User: A phenylalanine near the N terminus marks this site on a calcium-binding protein from Sphingomonadaceae. What does an 80-residue minibinder need there?

Target: MAFGANALEAAQERQAILDALPAGYTYSGCNEVRAAGVAPLYSYEPGFSERLDGDGDGIGCEPYRGQ

Starting binder: SNSGSLSSDEIDDIIDETADILKDHGSPIIIRGMAETFVEEIPKEDLEEAFEKMEKKAKGNPNLKKFLDIAKEIHKKRNS

Advisor: That residue is the target's Phe3, on a helix that forms the site together with nearby loops. All structures and binding effects here are computed, not measured. Each design is compared with the template, the best binder so far, and its replacements carry forward only if it becomes the new template.

User: What about leucine in place of Ile29 and lysine in place of Ile30? Both binder isoleucines touch target Gln15, and Ile30 also meets target Ala11 and Gln12.

Advisor: Predicted binding is far weaker, with no reliable placement of the binder. A charge may be unwelcome against the target helix, though the replacements are not separated.

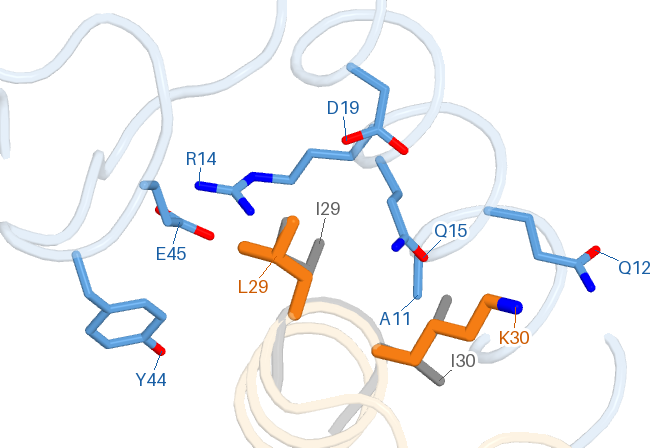
Leucine in place of Ile29 and lysine in place of Ile30 near target Ala11, Gln12 and Gln15, with old side chains gray, new ones orange and target residues blue. These views use one predicted model apiece and draw its polar contacts as dashes; the description keeps to bonds found in a majority of the models.

User: And lysine in place of Arg32, which rests on target Tyr42, with glutamate in place of Arg78, which grazes target Pro63 and Arg65?

Advisor: Predicted binding is about the same. Lys32 keeps the tyrosine contact, hydrogen-bonds to target Pro40's backbone and forms a salt bridge with target Glu45, but repulsion from target Arg14 may cancel the gain. Glu78 makes no lasting contact.

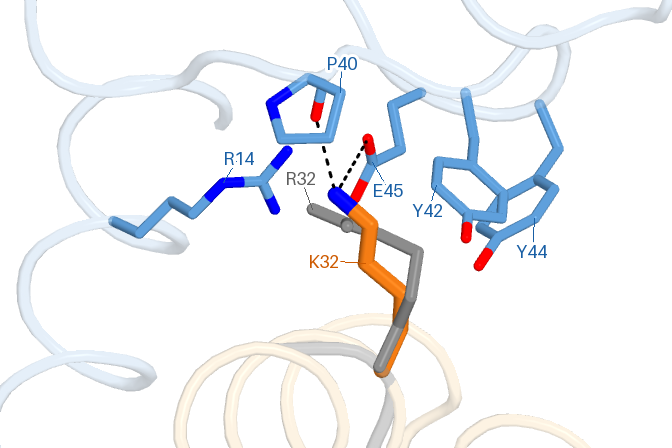
Lysine in place of Arg32, near target Arg14, Tyr42 and Glu45.

User: Binder Glu17 hydrogen-bonds to the backbone of target Gly4 and Ala5, and binder Phe38 lies against target Phe3. What about lysine in place of Glu17 and tryptophan in place of Phe38?

Advisor: The pair is predicted to impair binding, and the binder's position becomes uncertain. Acidic side chains suit the exposed backbone amides at a helix's start, so lysine probably fits poorly. Tryptophan's bulk may also matter.

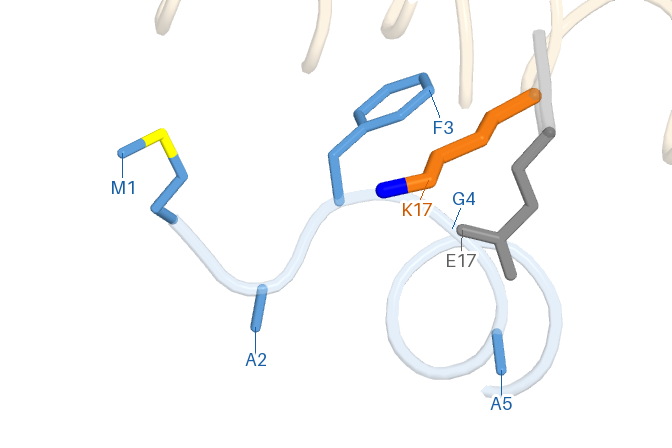
Lysine in place of Glu17, near target Gly4 and Ala5.

User: How about valine in place of Ile29, beside target Gln15, and aspartate in place of Glu36, against target Pro40?

Advisor: There is little change in predicted binding. Val29 touches target Gln15 and Glu45, and binder Ser27 gains a hydrogen bond to that glutamine. Asp36 loses steady contact, and binder Ile14 leaves target Met1, so gains and losses may balance.

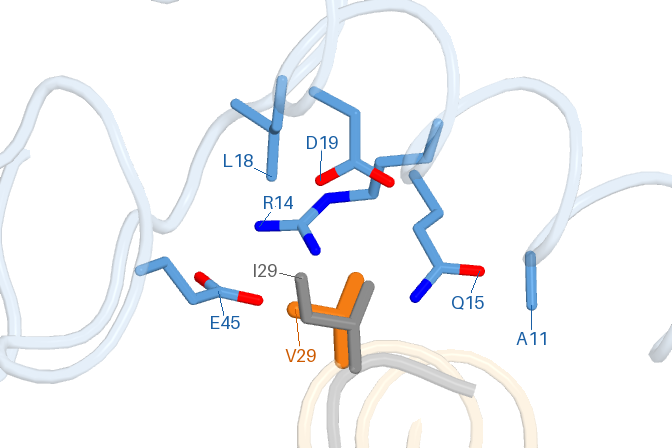
Valine in place of Ile29, near target Gln15 and Glu45.

User: What of asparagine in place of Ser27, which brushes target Gln15, and asparagine in place of Glu36, on target Pro40?

Advisor: Predicted binding holds roughly level. Each asparagine only skims the same partner, suggesting that close contact with the proline is dispensable.

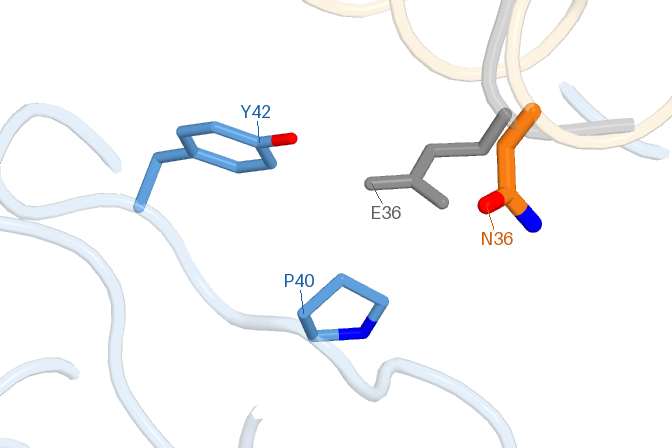
Asparagine in place of Glu36, near target Pro40 and Tyr42.

User: And histidine in place of Arg32, on target Tyr42, with isoleucine in place of Thr37, on target Phe3 and Ala7?

Advisor: This design is predicted to improve binding greatly, and it becomes the template. Both positions keep their partners, and His32 adds a hydrogen bond to target Glu45. Elsewhere, binder Ser27 hydrogen-bonds to target Gln15, while binder Glu41 and Ile70 reach target Phe3 and Tyr42, respectively. Mostly neutral histidine may sit more easily near target Arg14, and isoleucine probably suits the nonpolar helix face, but neither can be credited alone.

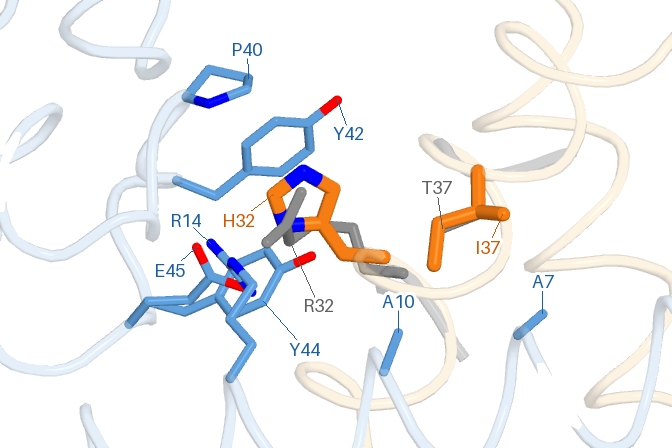
Histidine in place of Arg32 and isoleucine in place of Thr37, near target Ala7, Tyr42 and Glu45.

User: What about valine in place of Ile15, which has no regular target partner, and isoleucine in place of Thr18, which just reaches target Phe3?

Advisor: Predicted binding is stronger, so both join the template. Binder Ile18 and Ile42 now press against target Phe3, while binder Ile37 leaves it. Val15 stays out of contact, so a more hydrophobic pocket around the ring is the likelier explanation.

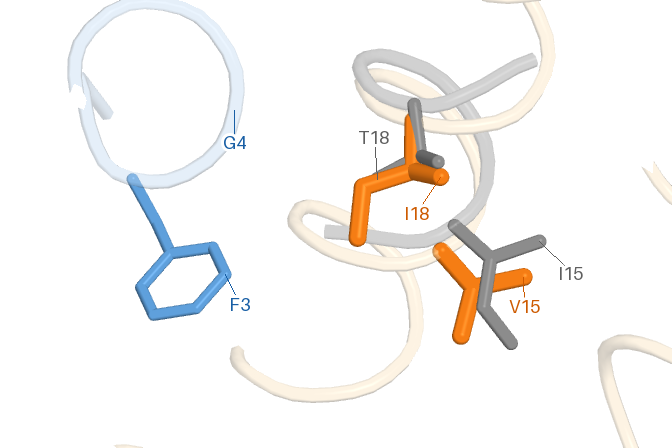
Isoleucine in place of Thr18 and valine in place of Ile15, with target Phe3 and Gly4.

User: How does leucine in place of Ile30 fare with tyrosine in place of Glu36? The isoleucine covers target Ala11, Gln12 and Gln15, and the glutamate meets target Pro40.

Advisor: Predicted binding is much weaker. Leu30 touches target Leu8, Ala11 and Gln12, with a backbone hydrogen bond to Gln15. Tyr36 spans target Pro40 and Pro63, but binder Ile70 loses target Tyr42. The altered shapes may shift how the binder sits.

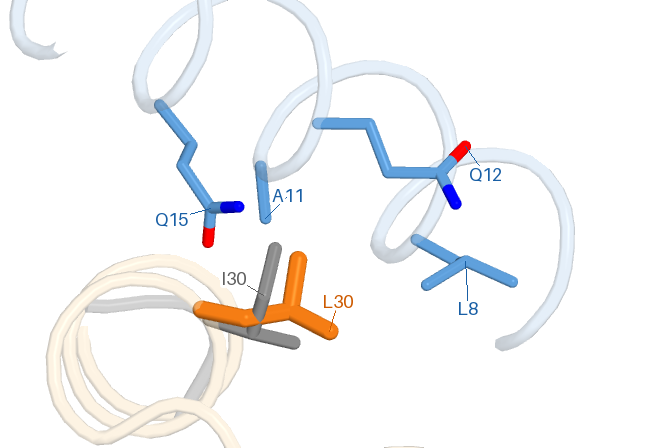
Leucine in place of Ile30, near target Leu8, Ala11, Gln12 and Gln15.

User: And valine in place of Ile14, on target Phe3, with tryptophan in place of Lys77, which forms salt bridges with target Asp57 and Glu62?

Advisor: These are predicted to impair binding sharply. Val14 still touches the ring, whereas Trp77 merely leans on target Glu62. Lost charge pairing is the probable cost.

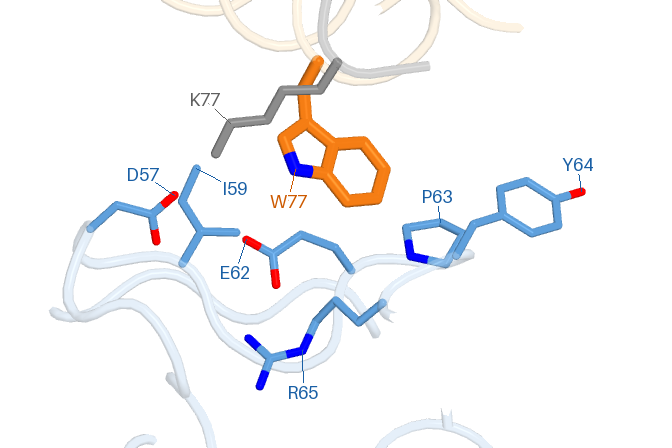
Tryptophan in place of Lys77, near target Asp57 and Glu62.

User: Binder His32 touches target Tyr42 and hydrogen-bonds to target Glu45. What about methionine in place of His32, with tyrosine in place of Lys77 at those salt bridges?

Advisor: Predicted binding is far weaker. Met32 meets target Pro40 and Tyr42, Tyr77 rests on target Glu62, and binder Ile70 leaves target Tyr42. Both positions give up polar bonds to acidic residues, which plausibly explains the drop.

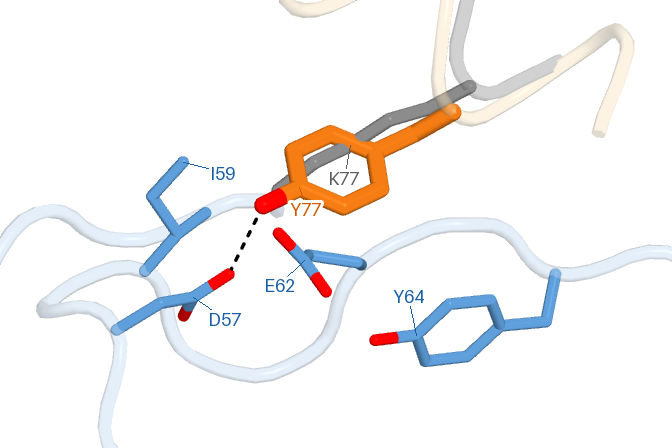
Tyrosine in place of Lys77, near target Asp57 and Glu62.

User: What follows from leucine in place of Met34, on target Ala7 and Leu8, and lysine in place of Glu36, on target Pro40?

Advisor: Much weaker binding is predicted. Both keep their partners, binder Leu34 and Ile37 add target Ala11, and Lys36 adds target Ala39. However, binder Glu17 and Ser27 lose hydrogen bonds to target Ala5 and Gln15, and binder Ile70 loses target Tyr42. Leucine's branching or lysine's charge near target Arg14 may disturb the fit.

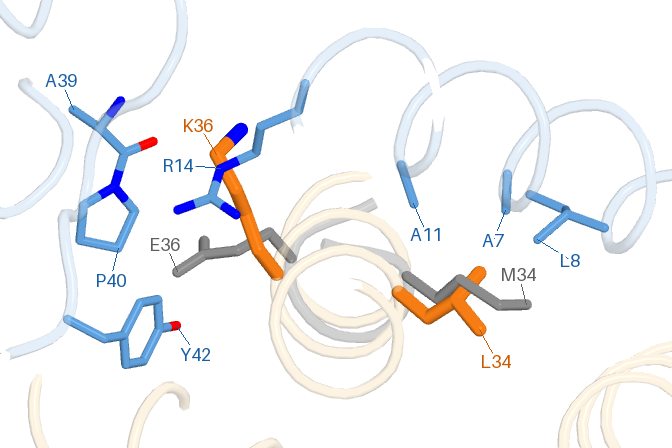
Leucine in place of Met34 and lysine in place of Glu36, near target Leu8, Arg14 and Pro40.

User: And asparagine in place of Glu17, which holds the backbone of target Gly4 and Ala5, with methionine in place of Glu36, beside target Pro40?

Advisor: The design is predicted to impair binding greatly. Asn17 touches target Met1 and bonds to Gly4, but not Ala5. Met36 keeps the proline contact, and binder Ile29 gains target Glu45. A shorter, neutral side chain probably caps the target helix less well.

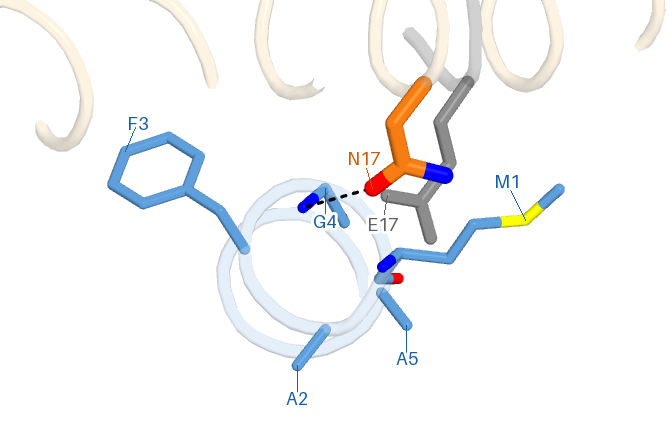
Asparagine in place of Glu17, near target Met1, Gly4 and Ala5.

User: How about phenylalanine in place of Ile42, on target Phe3, and leucine in place of Ile70, on target Tyr42?

Advisor: Predicted binding is essentially unchanged. Both contacts persist, but binder Ile18 loses target Phe3, so the larger residue may simply trade one contact for another.

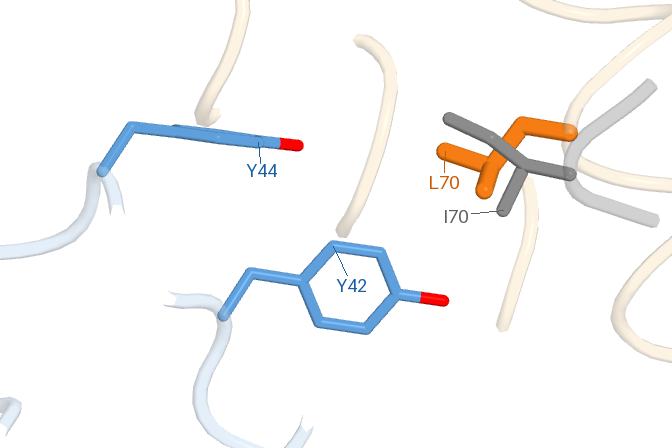
Leucine in place of Ile70, near target Tyr42 and Tyr44.

User: What of aspartate in place of Pro28, against target Tyr44, and alanine in place of Lys77, paired with target Asp57 and Glu62?

Advisor: Predicted binding is weaker. Asp28 stays on the tyrosine and binder Glu10 gains target Met1, but Ala77 only grazes target Arg65. The missing salt bridges are again the likely cause.

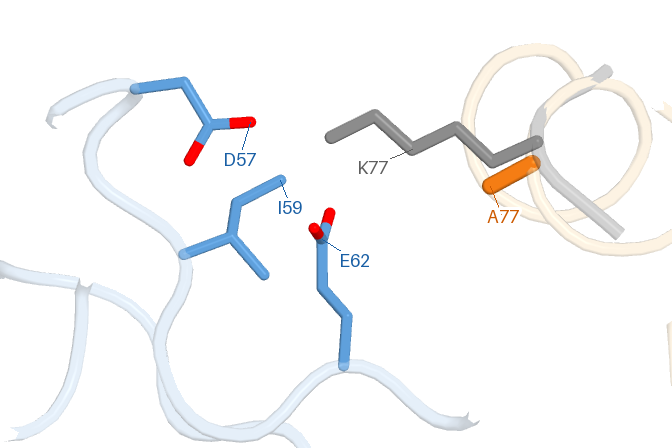
Alanine in place of Lys77, near target Asp57 and Glu62.

User: And glutamate in place of Ile37, on target Ala7 and Ala10, with leucine in place of Phe38, on target Phe3?

Advisor: Together they are predicted to impair binding severely, and no dependable arrangement emerges. Burying a charge against alanines is probably costly, and losing an aromatic partner may add to that.

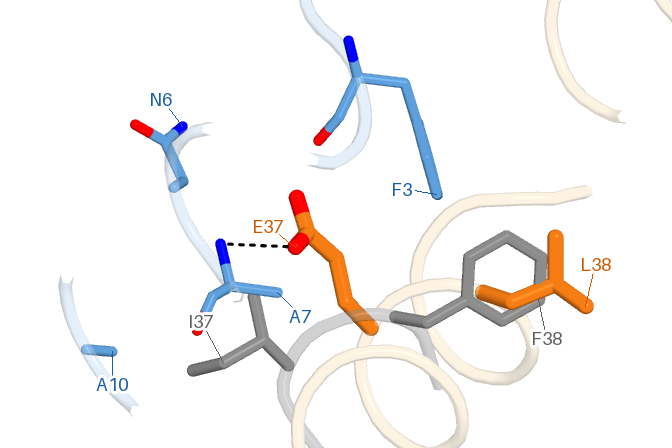
Glutamate in place of Ile37 and leucine in place of Phe38, near target Phe3, Ala7 and Ala10.

User: What about tryptophan in place of Pro28, on target Tyr44, and asparagine in place of Ile29, on target Gln15 and Pro46?

Advisor: Predicted binding is much weaker. Trp28 keeps the tyrosine contact and Asn29 hydrogen-bonds to target Gln15, but binder Ser27 and Ile30 lose that glutamine, and binder His32 loses its hydrogen bond to target Glu45. The new residues seem to disrupt their neighbors.

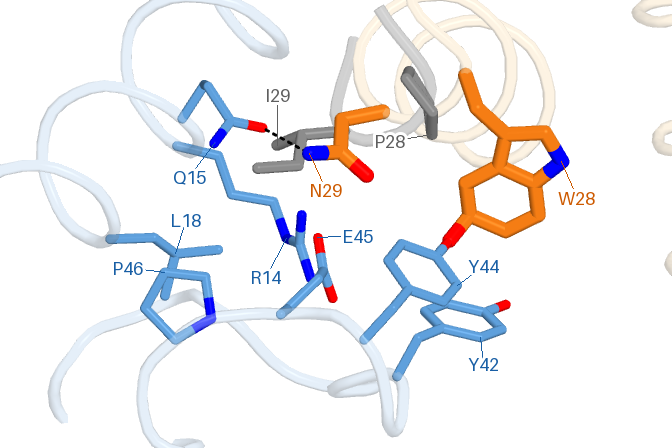
Tryptophan in place of Pro28 and asparagine in place of Ile29, near target Gln15, Tyr44 and Glu45.

User: And aspartate in place of Glu36, on target Pro40, with tryptophan in place of Phe38, on target Phe3?

Advisor: Far weaker binding is predicted. Both contacts remain and binder Ile29 gains target Tyr44, but binder Ile18, His32 and Ile70 lose packing against target Phe3, Glu45 and Tyr42, respectively. Asp36 appears tolerated on the starting template, so crowding by tryptophan is the likelier cause.

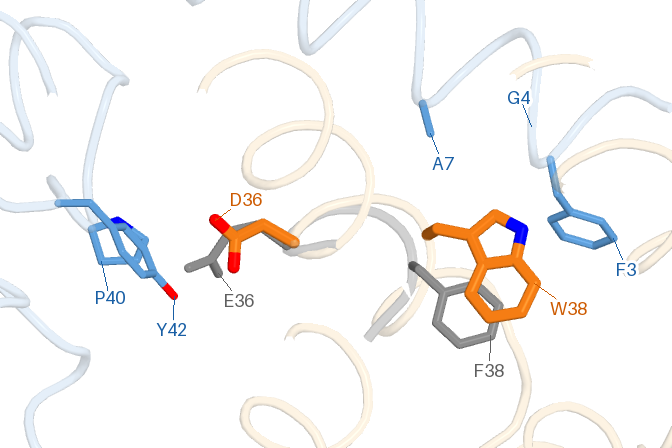
Aspartate in place of Glu36 and tryptophan in place of Phe38, near target Phe3 and Pro40.

User: Which design is best overall?

Advisor: The template carrying Val15, Ile18, His32 and Ile37. Its predicted binding is far stronger than the starting binder's, and its interface is modelled with confidence.

Final binder: SNSGSLSSDEIDDIVDEIADILKDHGSPIIIHGMAEIFVEEIPKEDLEEAFEKMEKKAKGNPNLKKFLDIAKEIHKKRNS

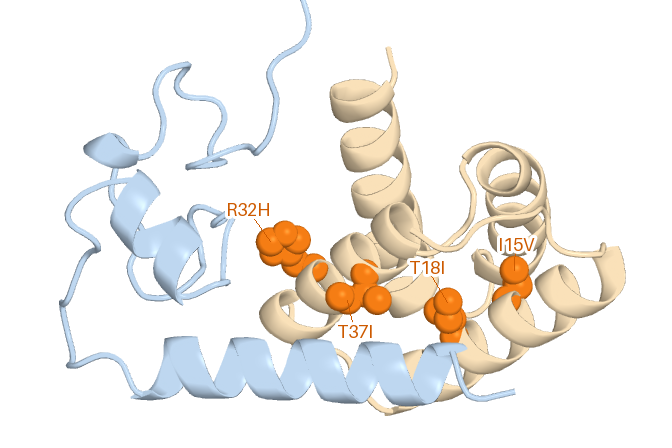
The final complex, with the target pale blue, the binder pale orange and side chains that differ from the start as orange spheres.

User: So what does this target want?

Advisor: The predictions favor a hydrophobic pocket around target Phe3, built from binder Ile14, Ile18, Phe38 and Ile42, with nonpolar binder Ile21, Ile30, Met34 and Ile37 along the target helix and Ile70 on target Tyr42. They also favor polar anchors on the binder: glutamate at 17 for the backbone at the target helix's start, histidine at 32 for target Glu45, and lysine at 77 for target Asp57 and Glu62.

They disfavor removing those anchors, placing charge at binder position 30 or 37, or using tryptophan at 38. Even leucine at 30 or 34 deserves caution. Because every replacement comes paired with another, these preferences for single positions remain inferences.